Client: A tryptophan sits among the nonpolar side chains of this site on GlbO, a group 2 truncated hemoglobin from Actinomycetota. What suits a 74-residue minibinder there?

Target: MSASQPVPAPESRSFYDEVGGADTFARLTHTFYSEVAKDEILRPLYPEEDLGPAERRLRMFLEQYWGGPRTYSEERGHPRLRMRHHPYKIGPIERDAWLRCMHTAIAEIDSQTLDDEHRRALTDYMEMAAQSMVNSPF

Starting binder: MTLEELIEIAKKDYEEFEKALKEYAKERGAKAFWFLFRDPELGAYFNEKTGVMITFFFDEDLELEQVTITYLPQ

This is the structural model for those sequences.
Amino acid sequence: MSASQPVPAPESRSFYDEVGGADTFARLTHTFYSEVAKDEILRPLYPEEDLGPAERRLRMFLEQYWGGPRTYSEERGHPRLRMRHHPYKIGPIERDAWLRCMHTAIAEIDSQTLDDEHRRALTDYMEMAAQSMVNSPF
Amino acid sequence: MTLEELIEIAKKDYEEFEKALKEYAKERGAKAFWFLFRDPELGAYFNEKTGVMITFFFDEDLELEQVTITYLPQ
């Protein structure tokens, strides 16, 4: 159950739908992971050679979180989605690198697709998320 | 609900924790949100008025691994 995630009201469009749905989240996460692949700070946090599965998991999570398909919850029961546990340390340096990559990804989406209001909402969420993932103080 | 009670719920049942975190935040006029860094999920509380952020980190089996408390200057 993902009761804590945004859920659109009946008859209203979700954030997901308002920003262009699957295409937008695919672009967002692809750009983000393209940046991660080049980032000297973040890339070592991913032991796998292929970042595709990580990209897919983040895309499905964000789609669901913002009111799109519930694919993430449906697939979370699959062994492959649940199998990768690697201890990691995220401090301010990693947080800032993560935000750099995500800000770049958000900026690549045109203003017709992601207007100022939705861009601000998404950016605010990602800034809170980046801070929340810090698990190692200075 | 107290933070100690919320933590005890998080240790026992992820689905009940999701509900409890929303209630905990609502009682305080704060936000509850969720995120996925790589594999483990996190649930977080953020009170914009006080700047207090509390993050609950879960492993791939949705068992609680860590709780952090951070103050975000406003």
């Amino acid at each position: 159950m993902s009761a804590s995630q945004p859920v659109p009201a009946p008859e209203s469009r979700s954030f997901y739908d308002e920003v262009g749905g699957a295409d937008t989240f695919a672009r967002l996460t692809h750009t983000f992971y393209s940046e991660v692949a080049k980032d000297e700070i973040l890339r070592p946090l991913y032991p796998e050679e292929d970042l595709g599965p990580a990209e897919r998991r983040l895309r499905m999570f964000l789609e669901q979180y913002w009111g799109g398909p519930r694919t993430y919850s449906e697939e979370r029961g699959h062994p492959r989605l649940r199998m990768r546990h690697h201890p990691y340390k995220i401090g301010p340096i990693e947080r800032d690198a993560w935000l750099r990559c995500m800000h770049t990804a958000i900026a690549e989406i045109d203003s017709q697709t992601l207007d100022d209001e939705h861009r601000r909402a998404l950016t605010d969420y990602m800034e809170m998320a980046a801070q929340s993932m810090v698990n190692s103080p200075f | 609900m107290t933070l100690e009670e919320l933590i005890e719920i998080a240790k026992k049942d992820y689905e009940e924790f999701e509900k409890a975190l929303k209630e905990y935040a609502k009682e305080r006029g704060a936000k509850a949100f969720w995120f996925l860094f790589r594999d483990p999920e996190l649930g977080a509380y953020f009170n914009e008025k006080t700047g207090v952020m509390i993050t609950f980190f879960f492993d791939e089996d949705l068992e609680l691994e860590q709780v952090t408390i951070t103050y975000l200057p406003q």

Consultant: Every structure and outcome here is computed, so each verdict comes from a prediction rather than an assay.

Client: Binder Trp34, in strand 1, touches target Ser4 and makes a backbone hydrogen bond to Tyr125. Does Trp34→Arg hurt or help?

Consultant: Neither, as predicted, so Trp34 stays. Arginine meets target Phe61 and sits near the like-charged Arg76. The backbone bond survives, which may explain the tolerance.

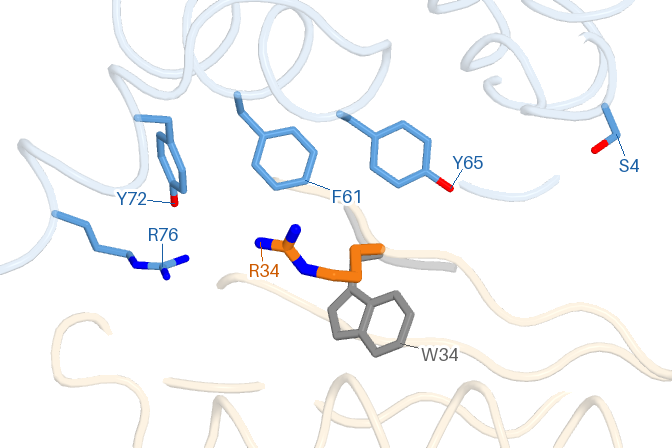
Trp34→Arg, old side chain gray and new orange, with target Ser4, Phe61 and Arg76 in blue. These views use one predicted model apiece and draw its polar contacts as dashes; the discussion ignores those that don't recur across predictions.

Client: Binder Lys22 and Ala44 graze target Ser4 and Ser132 respectively, while binder Glu41 bonds to target Tyr72 and Arg76. Would Lys22→Arg + Glu41→Asp + Ala44→Leu bind any differently?

Consultant: Yes, far more weakly in the model. Asp41 keeps both bonds but stops packing against Arg76. Leu44 presses on Ser132, which binder Phe33 and Leu42 lose. Crowding is plausible, though no swap is isolated.

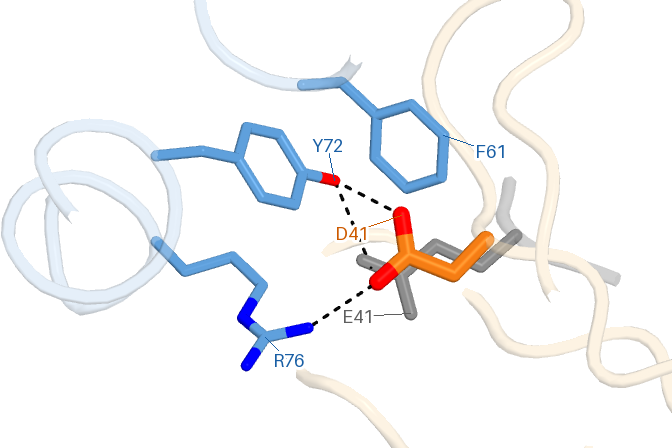
Glu41→Asp with target Phe61, Tyr72 and Arg76.

Client: Binder Gln66, in strand 4, hydrogen-bonds to target Asn135's backbone. Is the Gln66→Arg mutant better, worse or the same?

Consultant: The same, by prediction. Arginine merely brushes Asn135, so that bond seems dispensable here.

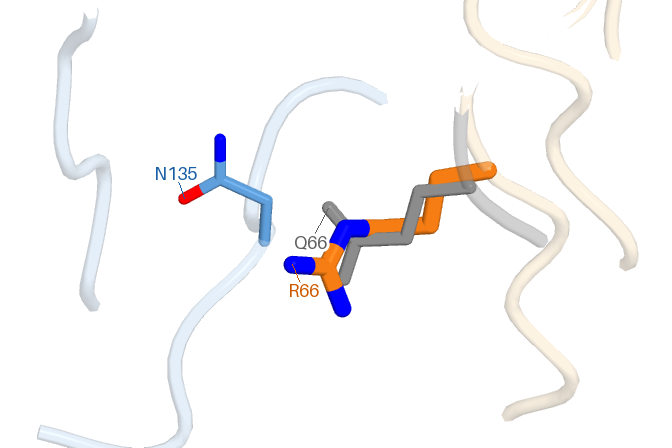
Gln66→Arg with target Asn135.

Client: Binder loop residue Glu60 rests on target His85, and binder Thr70 skims target Gln131. Your call on Glu60→Lys + Thr70→Gln: keep, cut or indifferent?

Consultant: Keep; predicted binding improves, and this becomes the working design. Gln70 hydrogen-bonds to Gln131's backbone and side chain, while Lys60 makes little contact. Glutamine's longer reach may help, but the swaps share the credit.

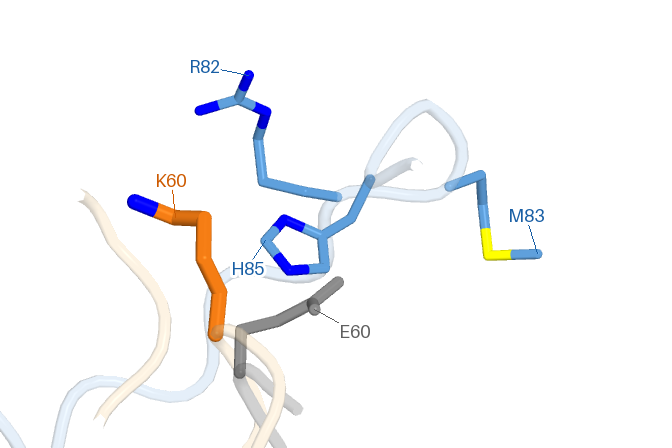
Glu60→Lys with target Arg82, Met83 and His85.

Client: Binder loop residue Arg38 bonds to target Leu45's backbone and leans on Tyr46. After Arg38→Met, how well does it bind?

Consultant: Better than before, the model predicts, so Met38 joins the working design. It nestles against target Leu45, Tyr46 and Tyr88, a largely nonpolar patch that perhaps disfavors a positive charge.

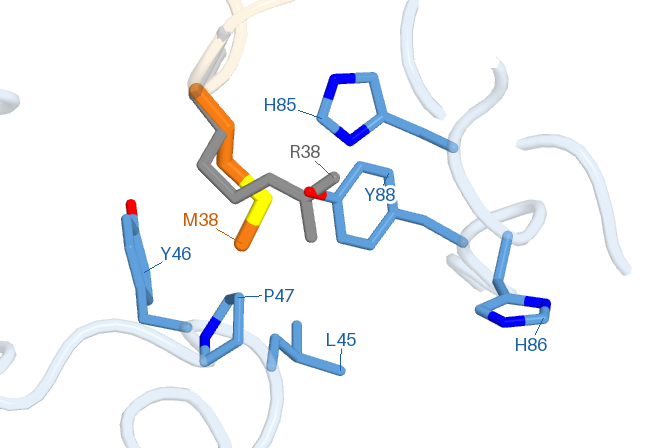
Arg38→Met with target Leu45, Tyr46 and Tyr88.

Client: Binder Met53, in strand 3, lies against target Gln131 and Ser132, and binder Gln70 bonds to Gln131. Does Met53→Leu + Gln70→Lys hurt or help?

Consultant: It hurts predicted binding. Leu53 keeps both partners, while Lys70 trades the bond to Gln131's side chain for one to target Val134's backbone. These contacts don't clearly explain the loss.

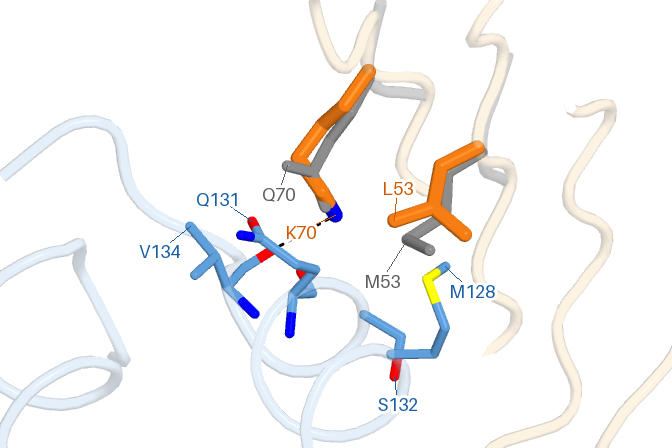
Met53→Leu + Gln70→Lys with target Gln131, Ser132 and Val134.

Client: Binder Trp34 now touches target Tyr65, and binder Gln66 bonds to target Asn135. Would Trp34→Arg + Gln66→Gly change binding?

Consultant: Yes, it is expected to weaken. Arg34 again nears target Arg76, and binder Gly66 and Thr68 both lose Asn135. Flexible glycine may loosen strand 4, though charge repulsion could contribute.

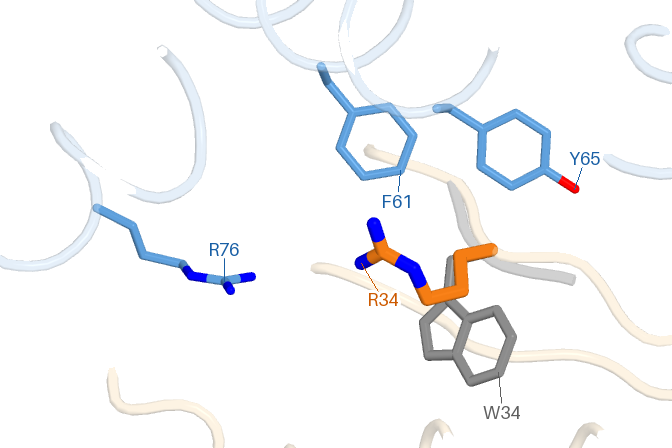
Trp34→Arg with target Phe61, Tyr65 and Arg76.

Client: With binder Trp34 on target Tyr65 and binder Ala44 just reaching target Ser132, is Trp34→Arg + Ala44→Ile better, worse or the same?

Consultant: Worse, as computed. Ile44 contacts Ser132 and binder Phe33 loses it, as with Leu44. That suggests little room at this strand 2 position, although neither bulky residue is tested alone.

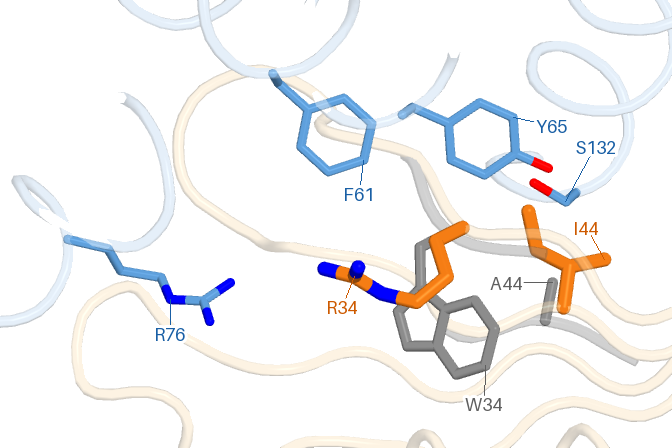
Trp34→Arg + Ala44→Ile with target Tyr65, Arg76 and Ser132.

Client: Binder Glu18 has no stable target contact, while binder Phe35 sits among target Leu58, Trp98, Tyr125, Ala129 and Met133. Keep, cut or indifferent on Glu18→Met + Phe35→Ser?

Consultant: Cut; predicted binding worsens sharply. Met18 finds no partner, and Ser35 only skims the pocket. A small polar side chain probably leaves empty the hydrophobic space the ring fills.

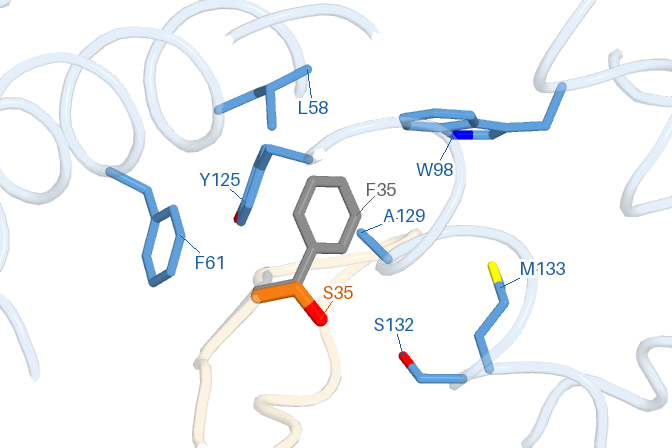
Phe35→Ser with target Leu58, Trp98, Tyr125 and Met133.

Client: Binder Lys60 and Glu65 graze target His85, and binder Ile69 has no lasting target contact. How is binding after Lys60→Glu + Glu65→Leu + Ile69→Val?

Consultant: Probably about as before, the model says, so nothing carries forward. Glu60 meets target Met83, while the others have no steady partner, consistent with peripheral positions.

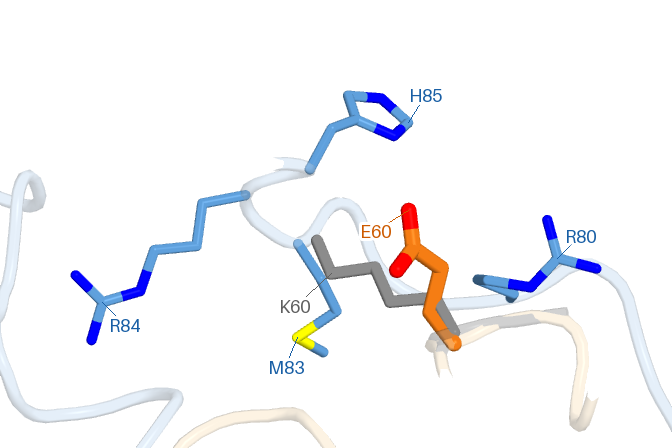
Lys60→Glu with target Met83 and His85.

Client: Binder Phe46, in strand 2, hardly reaches target Met128. Does Phe46→Tyr hurt or help?

Consultant: Neither, in the prediction. Tyrosine's contact is equally faint, and its hydroxyl apparently finds nothing on the target.

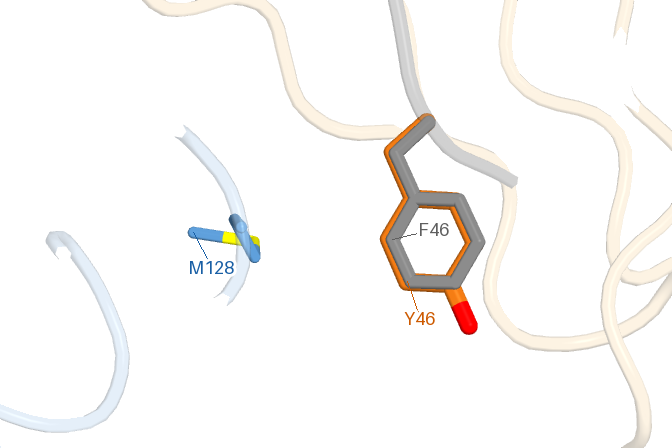
Phe46→Tyr with target Met128.

Client: Binder Glu65, in strand 4, brushes target His85. Would Glu65→Leu alone bind any differently?

Consultant: Yes, more weakly by prediction. Leu65 finds target Phe138, while binder Gln66 and Thr68 lose target Asn135, possibly a poor trade. Why the earlier triple mutant tolerates this swap is unclear.

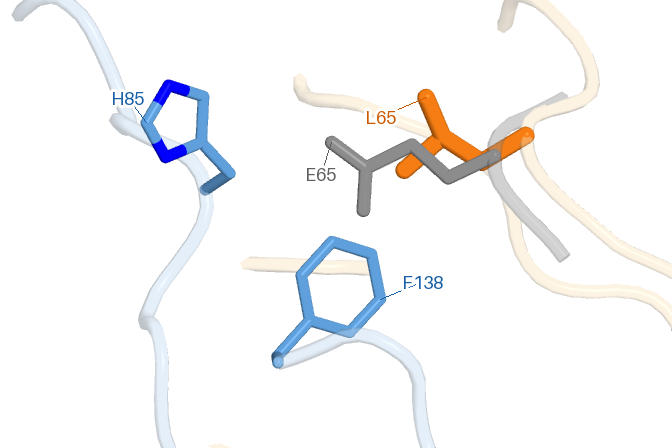
Glu65→Leu with target His85 and Phe138.

Client: Binder Phe33 touches target Met128 and Ser132, binder Pro40 touches target Tyr88, and binder Met53 touches target Gln131 and Ser132. Is Phe33→Met + Pro40→Ile + Met53→Leu better, worse or the same?

Consultant: Better, as modelled, and all three enter the working design. Ile40 makes no stable contact, but binder Met33, Leu53 and Phe46 gather on Met128, and binder Leu42 regains Ser132. Nonpolar packing may improve collectively, with no single swap proven responsible.

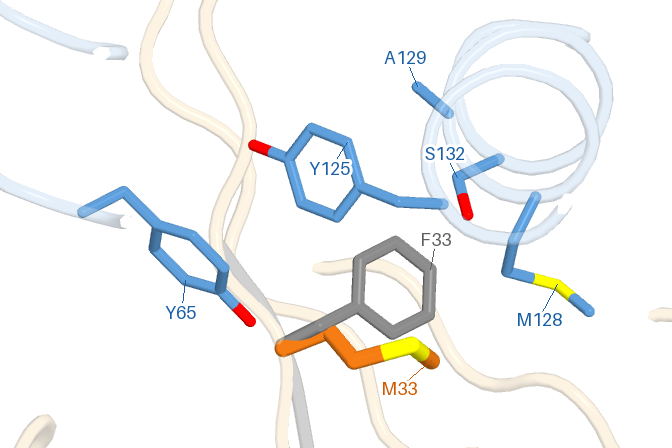
Phe33→Met with target Met128 and Ser132.

Client: Binder Trp34 rests on target Tyr65, binder Lys60 skirts the target loop around Met83, and binder Leu62 touches target Arg76. Your call on Trp34→Phe + Lys60→Glu + Leu62→Gly?

Consultant: Indifferent; predicted binding is flat. Phe34 preserves tryptophan's contacts, Glu60 meets Met83, and Gly62 loses Arg76. A smaller ring seems sufficient at 34.

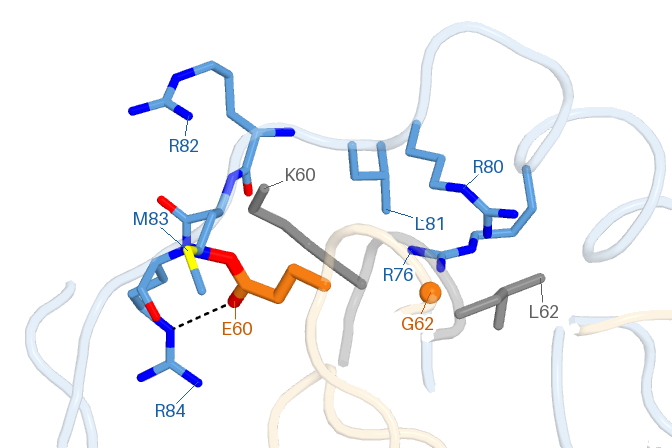
Lys60→Glu + Leu62→Gly with target Arg76 and Met83.

Client: Binder Phe46 now contacts target Met128, binder Lys60 skirts that loop, and binder Gln70 bonds to target Gln131. How well does Phe46→Tyr + Lys60→Glu + Gln70→Leu bind?

Consultant: It is expected to bind about as well as before. Tyr46 keeps Met128, Glu60 bonds to target Met83's backbone, and Leu70 lies against target Val134 and Pro137. These gains may offset glutamine's lost bonds.

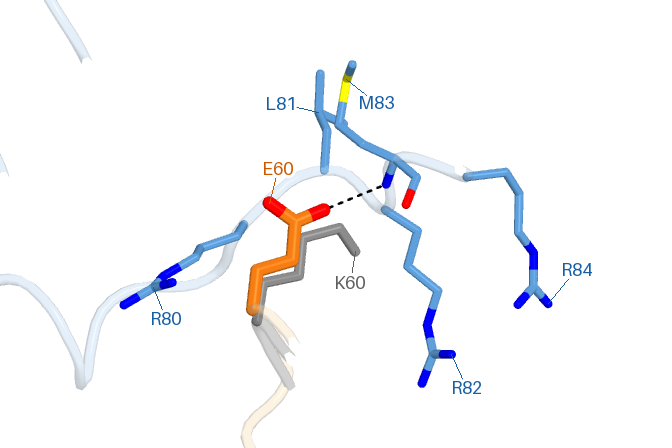
Lys60→Glu with target Arg82, Met83 and Arg84.

Client: Binder Met38 sits against target Leu45, Tyr46 and Tyr88, with binder Gln70 still on target Gln131. Does Met38→Glu + Gln70→Arg hurt or help?

Consultant: Neither, computationally. Glu38 keeps Tyr46, hydrogen-bonds to Tyr88 and forms a salt bridge with target Arg57, while Arg70 retains the Gln131 bonds. Each also approaches a like charge, target Glu48 and Arg95 respectively, perhaps cancelling any gain.

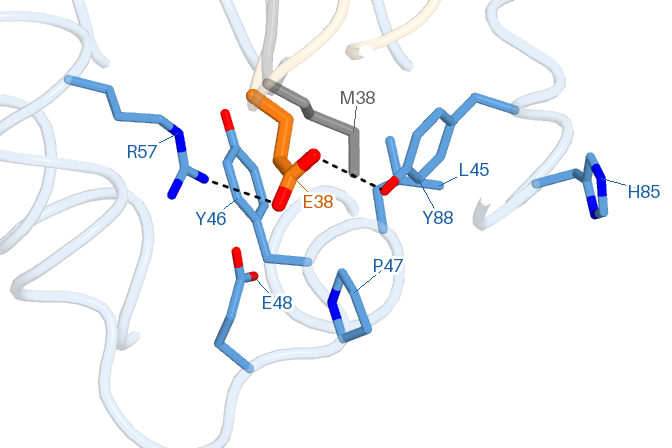
Met38→Glu with target Tyr46, Glu48, Arg57 and Tyr88.

Client: Binder Met33 leans on target Met128. Would going back with Met33→Phe make a difference?

Consultant: No, essentially none is predicted. Phenylalanine touches Met128 and target Ser132, so either residue seems to serve, and the earlier triple gain probably doesn't hinge on Met33.

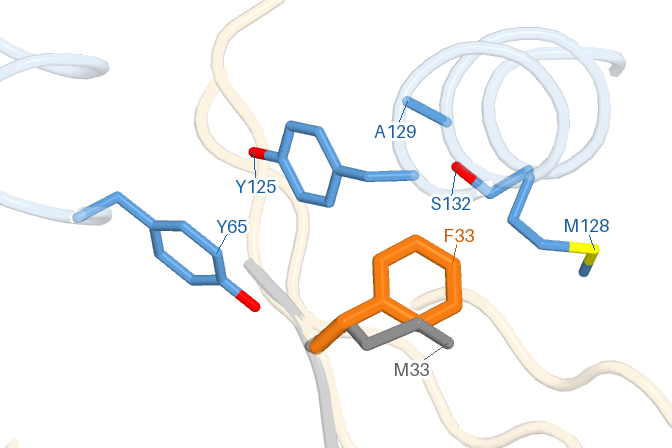
Met33→Phe with target Met128 and Ser132.

Client: Which design comes out best?

Consultant: The working design carrying Phe33→Met + Arg38→Met + Pro40→Ile + Met53→Leu + Glu60→Lys + Thr70→Gln. Its predicted binding is far better than the start's, and its interface is confidently modelled.

Final binder: MTLEELIEIAKKDYEEFEKALKEYAKERGAKAMWFLFMDIELGAYFNEKTGVLITFFFDKDLELEQVTIQYLPQ

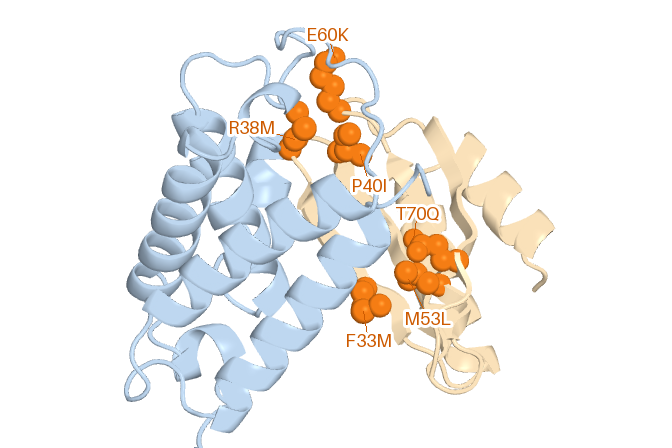
The final complex, target pale blue and binder pale orange, with side chains that differ from the start as orange spheres.

Client: So what does this target want from a binder?

Consultant: The predictions favor a hydrophobic strand 1, with binder Phe35 against target Tyr125 and Ala129, Leu36 against target Leu58 and Phe61, and Phe37 against target Trp98, though the latter two are never varied. Binder position 33 accepts methionine or phenylalanine, and 34 supplies a backbone bond with several side chains. At 38, methionine beats arginine, and glutamate appears tolerable.

Around that core, the favored design puts nonpolar side chains on target Met128, binder Glu41 on target Tyr72 and Arg76, and a polar strand 4 along target Gln131 and Asn135. Glutamine suits binder position 70, with leucine and arginine tolerated in combinations. The predictions argue against leucine alone at 65 and, from combined swaps only, against serine at 35, bulk at 44, glycine at 66 and lysine at 70.